# Side-chain swaps in a minibinder against an ArsR family regulator

The target was an ArsR family transcriptional regulator from Ligilactobacillus.

Target sequence: METINARKYSEQLYGELAKIGKCLSSSRRLELLELLTQCEKTVENLAHETQMSIANTSKHLQVLYGANLVRRRKNGNFVVYSLASKNVATLADSLKTVGEERLAEIKELQADLFQAELTLTKAKALQANKNALFLDVRPQDEYQAGHIQGALNIPIAQLEEHFTVLPNDQVIIVYCRGKMCSYAKVATKLLKKKGYKAYSLDYSYYDWVTDKK

Starting minibinder: DEREAERIIRRALRQNPYKFLSVFQRIFQRARDRRAARRFARRILQDPEVRAKLGEDKIEAFRRFFLDR

Predicted starting complex, target first:
């Protein structure tokens, strides 16, 4: 029997873990992982939403796939990607939390846009008591995959054309993908300009279902 | 089933016009037969009870949002 070399064992394990870290060292791959926390998506959807070419998007997805961070399947002529597990979603969320906590540049970028916030506890009470209409400004595929119960969906790109479907006499709570995305704030500012009582919920649907603290 | 969908939508309308909207959107978006979904939506938006409760301005806004694509 060969003896266990404790140093070699540790070096091999941390060497493997480092491959995951290397996959996370790209702003583009972090963006792709964040989108996939919302729902499964085609390469074409991801390319559109990240403003990358299909070829470049596919290359990044192949790097993630090689590290077993995403899964893929064929759907006709399209390739559909999803996160490999709940642990990958947790990893992506933890990275954001550490960045928001430790990187002053993230705090500064967010401070200008995100001010006093509606807490998740208060938002859940408003939803439960039916004291507000929740407005989901994400793309339809993300809404269909899961949304705050009772929420109406008007994707941000369609909001200026279609906001008049909204009630004039009720508080509107707008949400999107949380603080990594400005769309909830953009939508809220638009609705306030149009005379609505609108407020942003600066949390994602993922934050909502996991009851993020 | 359109009959069950209609019952759900009418219950939502009687409870709260804003509940009507979110329920209507969910049913309309989940229907696989898009032609049938559009016919159903047109019928609901033409219904006198629905029009009376929502008002003509909201009916036109809903029609543009769901049907003018």
């Amino acid at each position: 029997m060969e003896t266990i070399n404790a140093r070699k064992y540790s070096e091999q394990l941390y060497g493997e873990l480092a491959k995951i870290g290397k996959c996370l060292s790209s702003s583009r791959r972090l963006e792709l992982l964040e989108l996939l926390t919302q729902c499964e998506k085609t390469v074409e959807n991801l390319a559109h939403e990240t403003q990358m070419s299909i070829a470049n998007t596919s290359k990044h997805l192949q790097v993630l796939y090689g590290a077993n961070l995403v899964r893929r399947r064929k759907n006709g002529n399209f390739v559909v990607y999803s996160l490999a597990s709940k642990n990958v979603a947790t990893l992506a969320d933890s990275l954001k939390t550490v960045g928001e906590e430790r990187l002053a540049e993230i705090k500064e970028l967010q401070a200008d846009l995100f001010q006093a916030e509606l807490t998740l506890t208060k938002a859940k009470a408003l939803q439960a008591n039916k004291n507000a209409l929740f407005l989901d400004v994400r793309p339809q595929d993300e809404y269909q995959a899961g949304h705050i119960q009772g929420a109406l969906n008007i994707p941000i790109a369609q909001l200026e054309e279609h906001f008049t479907v909204l009630p004039n006499d009720q508080v509107i709570i707008v949400y999107c993908r949380g603080k990594m995305c400005s769309y909830a704030k953009v939508a809220t500012k638009l609705l306030k300009k149009k005379g609505y009582k609108a407020y942003s919920l600066d949390y994602s649907y993922y934050d909502w279902v996991t009851d993020k603290k | 089933d359109e009959r069950e969908a209609e019952r759900i939508i009418r219950r939502a309308l009687r409870q709260n016009p804003y509940k009507f909207l979110s329920v209507f959107q969910r049913i309309f978006q989940r229907a696989r037969d898009r032609r049938a979904a559009r016919r159903f939506a047109r019928r609901i938006l033409q219904d006198p009870e629905v029009r009376a409760k929502l008002g003509e301005d909201k009916i036109e806004a809903f029609r543009r949002f769901f049907l003018d694509r």

All structures and changes in binding described here were predicted by computation, and none was checked by experiment.

(1) The swap L21->R, in helix 2 of the binder, gave a large predicted loss. The leucine had rested against target L152 and V165, whereas the arginine variant could not be placed reliably on the target. A charged group was probably a poor fit for this hydrophobic patch. The starting design remained the parent, the best sequence so far and the basis for the next swap.

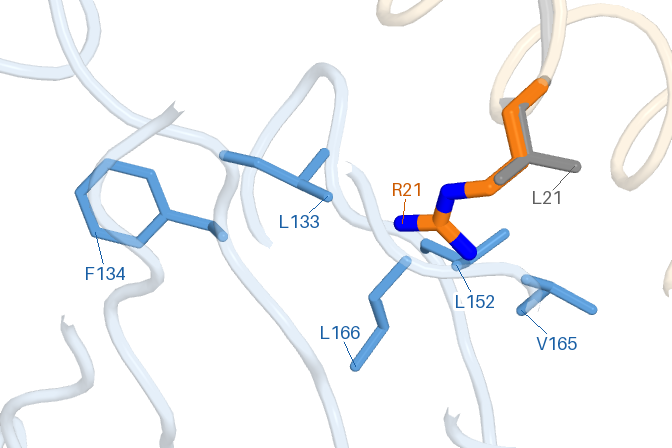
L21->R laid onto the parent's pose, with the old side chain in gray, the new one in orange and target residues, including L152 and V165, in blue. The close-ups each come from a single predicted structure, whose polar contacts are dashed; only those that persist from model to model count as bonds in the text.

(2) R26->E, also in helix 2, left predicted affinity about the same. The arginine had only grazed target Y143, H147 and G150, while the glutamate lay against H147 and formed a hydrogen bond to it. The added bond brought no evident advantage in this parent, and the swap was not kept.

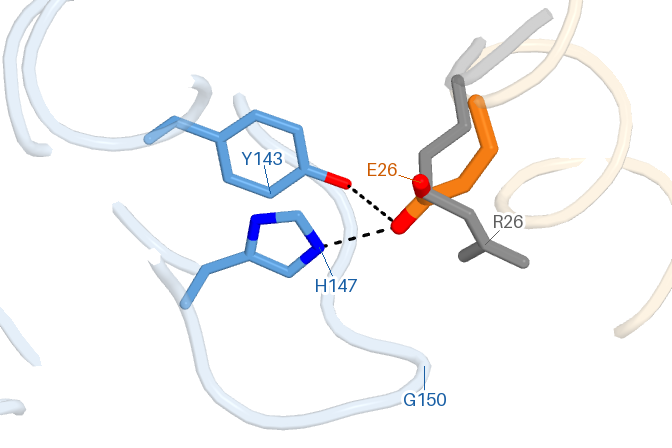
R26->E beside target Y143, H147 and G150.

(3) The design carrying Q25->M in helix 2 was inferior by the score and was dropped. The glutamine had contacted target L152 and N153 and hydrogen-bonded to the backbone of N153. Methionine has a similar length but lacks the amide, so loss of that bond was a plausible cause, although the variant's binding position was too uncertain to show this.

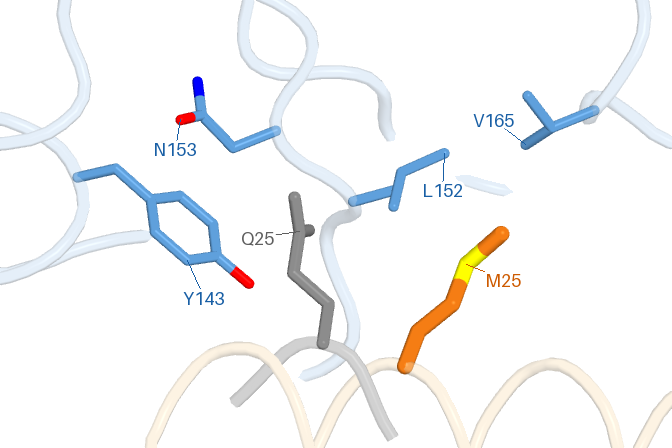
Q25->M with target Y143, L152, N153 and V165.

(4) Together, R26->Q in helix 2 and A61->T in helix 5 were expected to reduce affinity. Binder R26 had been marginal to the interface, while A61 had sat against target T164 and V165. The branched threonine may have crowded that spot, but no dependable complex emerged and the effects of the swaps could not be separated. Neither was retained.

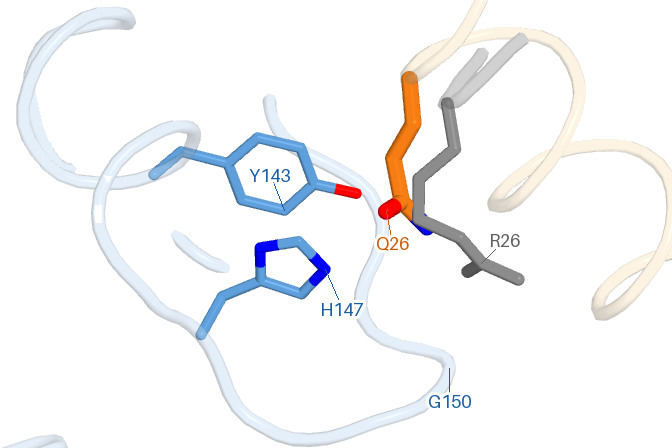
R26->Q near target Y143, H147 and G150.

(5) Pairing Q29->Y in helix 2 with L45->F in helix 3 produced a predicted gain. The tyrosine preserved the glutamine's contact with target Q140 and its backbone hydrogen bond to Q144, and added packing against Y143 and Q144. Binder position 45 made no lasting target contact with either side chain. The broad aromatic ring was the more visible explanation, though an indirect contribution from F45 could not be excluded. Both swaps entered the new parent.

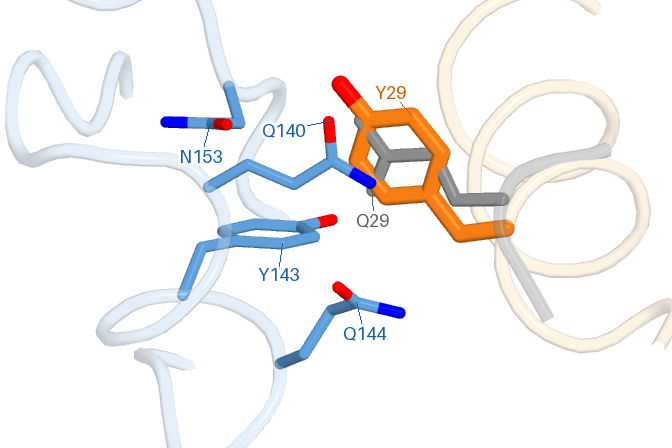
Q29->Y among target Q140, Y143, Q144 and N153.

(6) With S22->Q in helix 2, the design was level with the parent by the score. In this parent, the serine only brushed target G150, A151 and L152. The longer glutamine hydrogen-bonded to the backbone of G150, and binder Y29 picked up contact with target N153. These additions made no clear difference, so serine stayed.

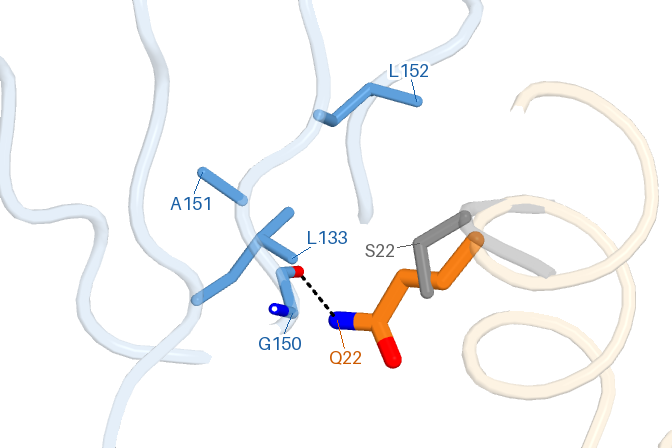
S22->Q with target L133, G150, A151 and L152.

(7) K58->I in helix 5, combined with R69->T at the binder's C terminus, was far inferior by the score and left no credible binding arrangement. The lysine had hydrogen-bonded to the target backbone at T164 and L166, which an isoleucine side chain cannot do. Binder R69 had merely skimmed target Q140 and Q158. The lysine swap was therefore the likelier cause, though it was not tested alone. The parent was unchanged.

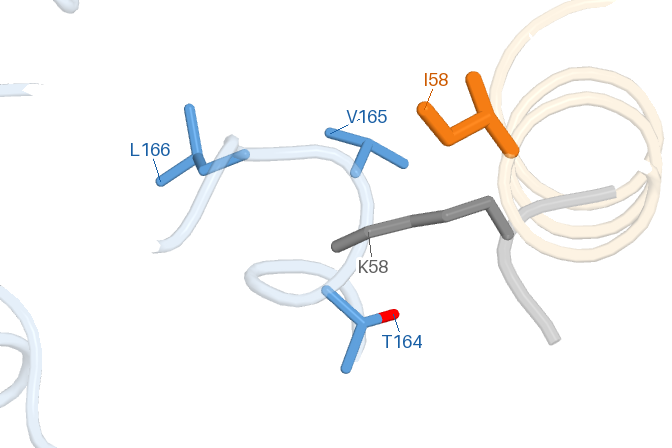
K58->I beside target T164, V165 and L166.

(8) R26->E, now made in the parent carrying Y29 and F45, was expected to enhance affinity. The arginine had no stable target contact here. The glutamate lightly touched target Y143 and H147, and binder Y18 gained contact with target Q170. Such modest changes did not fully explain the result, but comparison with design 2 suggested that the value of this charge reversal depended on the rest of the binder. E26 was carried forward.

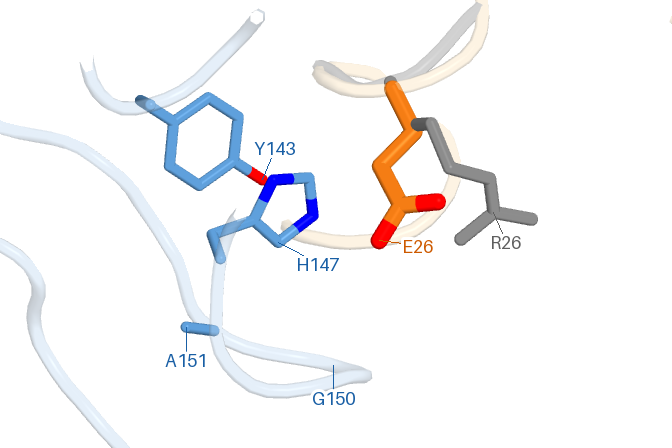
R26->E with target Y143, H147, G150 and A151.

(9) Repeating S22->Q in the E26 parent brought neither a predicted gain nor a loss. Glutamine again replaced the serine's glancing contacts with a hydrogen bond to the backbone of target G150, and also packed against that residue. Meanwhile, binder Y18 lost its hydrogen bond to target D169 and its contact with Q170. The changes may have offset each other, and the swap was set aside.

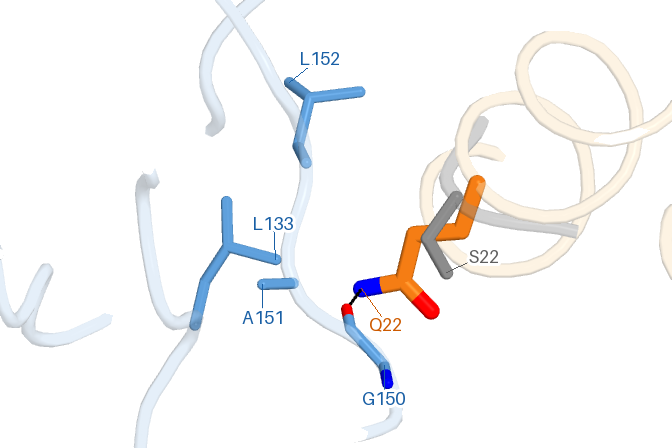
S22->Q near target L133, G150, A151 and L152.

(10) Y18->F, in helix 2, was expected to leave affinity much as it was. The tyrosine had lain against target P167 and Q170 and hydrogen-bonded to D169. Phenylalanine, lacking the hydroxyl, stayed on P167 and met L133 instead. The polar bond thus appeared dispensable, or replaceable by hydrophobic contact. The parent kept its tyrosine.

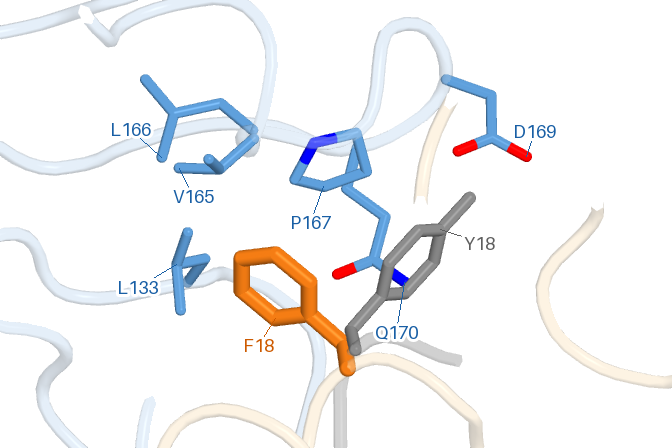
Y18->F with target residues including L133, P167, D169 and Q170.

(11) The helix 5 swap E60->R was about equal to the parent by the score and was not adopted. Neither side chain engaged the target steadily, which probably explained why reversing the charge mattered so little. Binder Y18 lost its links to target D169 and Q170, another sign that these contributed little.

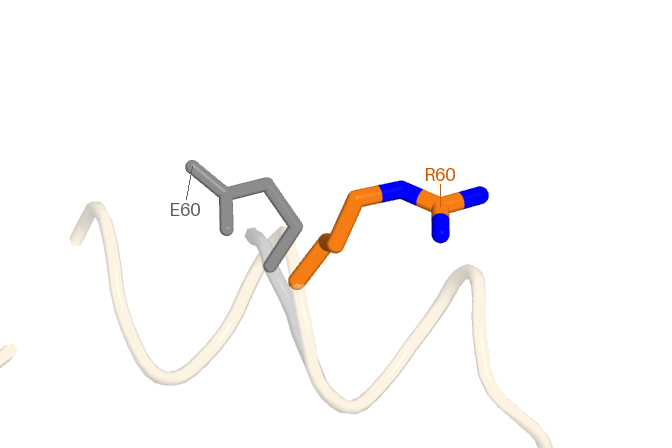
E60->R, with no target residue close enough to be drawn.

(12) Combining L21->Y with Y29->Q led to a large predicted loss, and both were discarded. At binder position 21, tyrosine gave up the leucine's contacts with target L152 and V165 and lay against P167, perhaps because the ring did not fit the original site. At position 29, glutamine retained target Q140 and the backbone bond to Q144 but lost the packing against Y143, Q144 and N153. Either swap could have contributed.

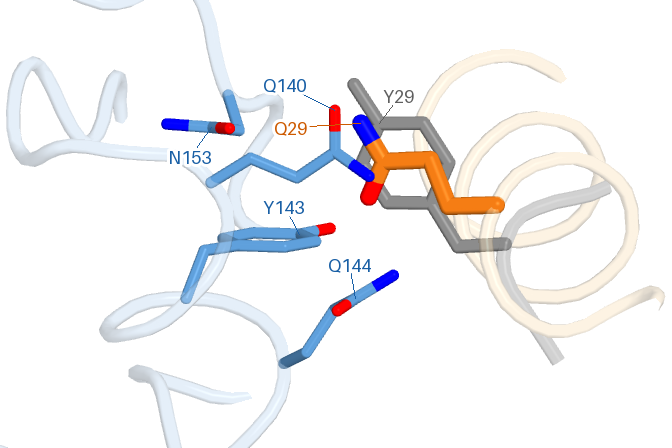
Y29->Q among target Q140, Y143, Q144 and N153.

(13) Q25->M, tried in the current parent, was again expected to reduce affinity. Methionine packed against target Y143, L152 and N153 but made no hydrogen bond to the N153 backbone. Elsewhere, binder S22 gained contact with target G150 and binder R64 formed a salt bridge with target E161, while binder Y18 and L21 lost touch with target Q170 and V165, respectively. Taken with design 3, this suggested that nonpolar packing could not replace the amide's bond. Q25 stayed.

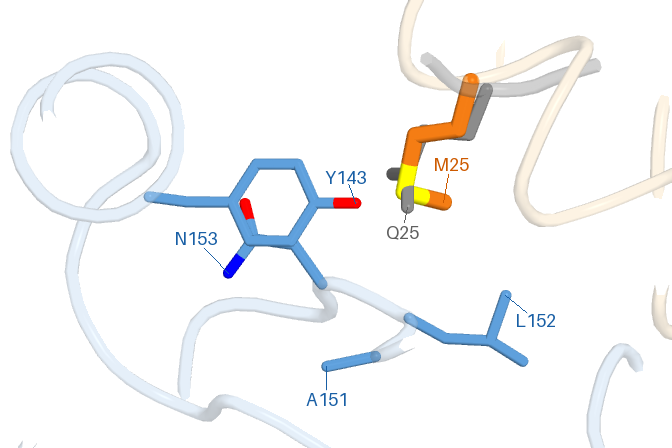
Q25->M beside target Y143, A151, L152 and N153.

(14) The design with R39->A in helix 3 and F66->L in helix 5 was superior by the score and became the parent. Neither position held a persistent target contact before or after. Binder S22 gained a hydrogen bond to the backbone of target G150, while binder Y18 lost target D169 and Q170, and binder L21 lost target L152. These contacts did not explain the gain. An effect on the binder's own fold was possible, from either swap or both.

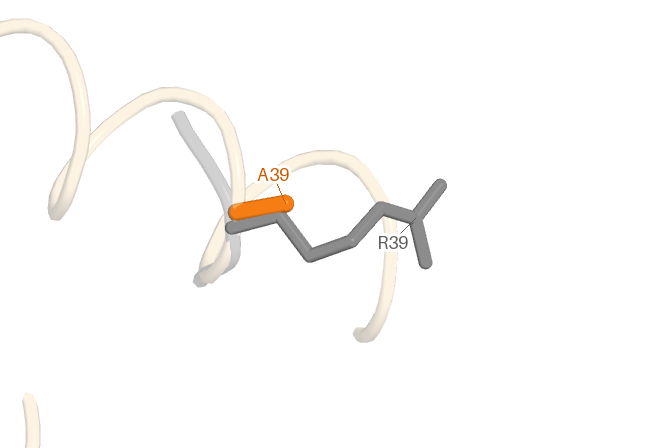
R39->A, with no target residue near enough to be shown.

(15) Y29->E together with K58->A was expected to reduce affinity sharply, and no trustworthy complex was obtained. The swaps removed both the ring that had covered target Q140, Y143 and Q144 and the amino group that had bonded to the target backbone at T164 and L166. Weakening the hold of helices 2 and 5 at once may have been too costly, but the share of each was unknown. The parent stood.

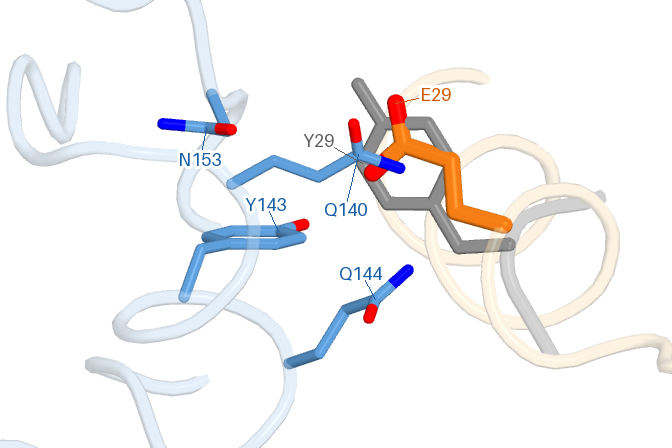
Y29->E with target Q140, Y143, Q144 and N153.

(16) In the parent containing A39 and L66, S22->Q yielded a predicted gain and was kept. Serine had touched target G150 and hydrogen-bonded to its backbone, whereas glutamine packed against G150 and L152 without that bond. Binder L21 gained contact with target L152 and V165, and binder Y18 with target L166. In exchange, binder E26 lost its packing against target H147, and binder K58 lost its backbone bonds. Better seating on the hydrophobic patch, not gained in designs 6 and 9, may have made the difference.

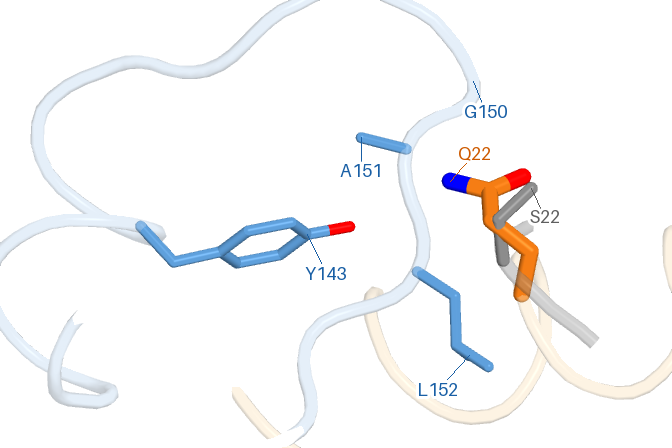
S22->Q beside target Y143, G150, A151 and L152.

(17) R64->K in helix 5 and R69->E at the C terminus made no appreciable difference to predicted affinity. The salt bridge from binder R64 to target E161 gave way to lysine packing against target H162, and binder position 69 had no steady partner in either form. The salt bridge seemed replaceable, at least in this combination. Neither swap was taken up.

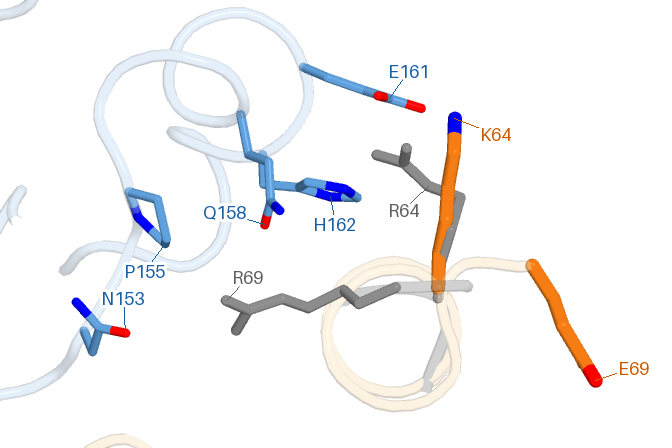
R64->K and R69->E with target residues including Q158, E161 and H162.

Design 16 was the best overall. It was far superior to the start by the score, and its interface was predicted with confidence. It carried S22->Q, R26->E, Q29->Y, R39->A, L45->F and F66->L.

Final minibinder: DEREAERIIRRALRQNPYKFLQVFQEIFYRARDRRAARAFARRIFQDPEVRAKLGEDKIEAFRRFLLDR

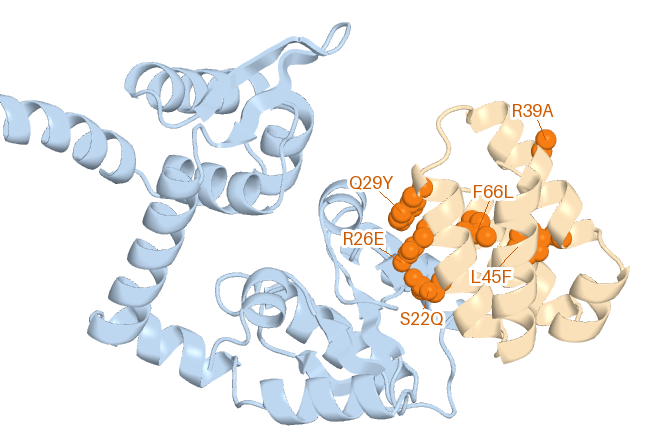
The whole final complex, with the target in pale blue, the binder in pale orange and the side chains that differ from the start as orange spheres.

Against this target, the predictions favored a hydrophobic center with polar contacts alongside it, supplied by binder helices 2 and 5. Binder L21, F62 and F65 covered the patch around target L152 and V165, with F65 extending to I154 and H162, although neither phenylalanine was varied. At binder position 18, either tyrosine or phenylalanine served against target P167. Position 25 favored glutamine, whose amide could bond to the backbone of target N153. Tyrosine at position 29, introduced together with F45, spread across target Q140, Y143, Q144 and N153.

Other preferences depended on the parent. Binder E26, which in the final complex hydrogen-bonded to target Y143 and H147, and binder Q22, which lay against target G150 and L152, gave predicted gains only after other swaps were in place. Those earlier swaps included positions with no steady target contact, so a neutral swap was worth revisiting once the binder had changed.

The predictions argued against arginine at binder position 21 and methionine at position 25. With less certainty, because the swaps came in pairs, they also disfavored tyrosine at 21, threonine at 61, removal of the ring at 29 and replacement of K58 with a nonpolar residue, even though that lysine's bonds were absent from the final complex.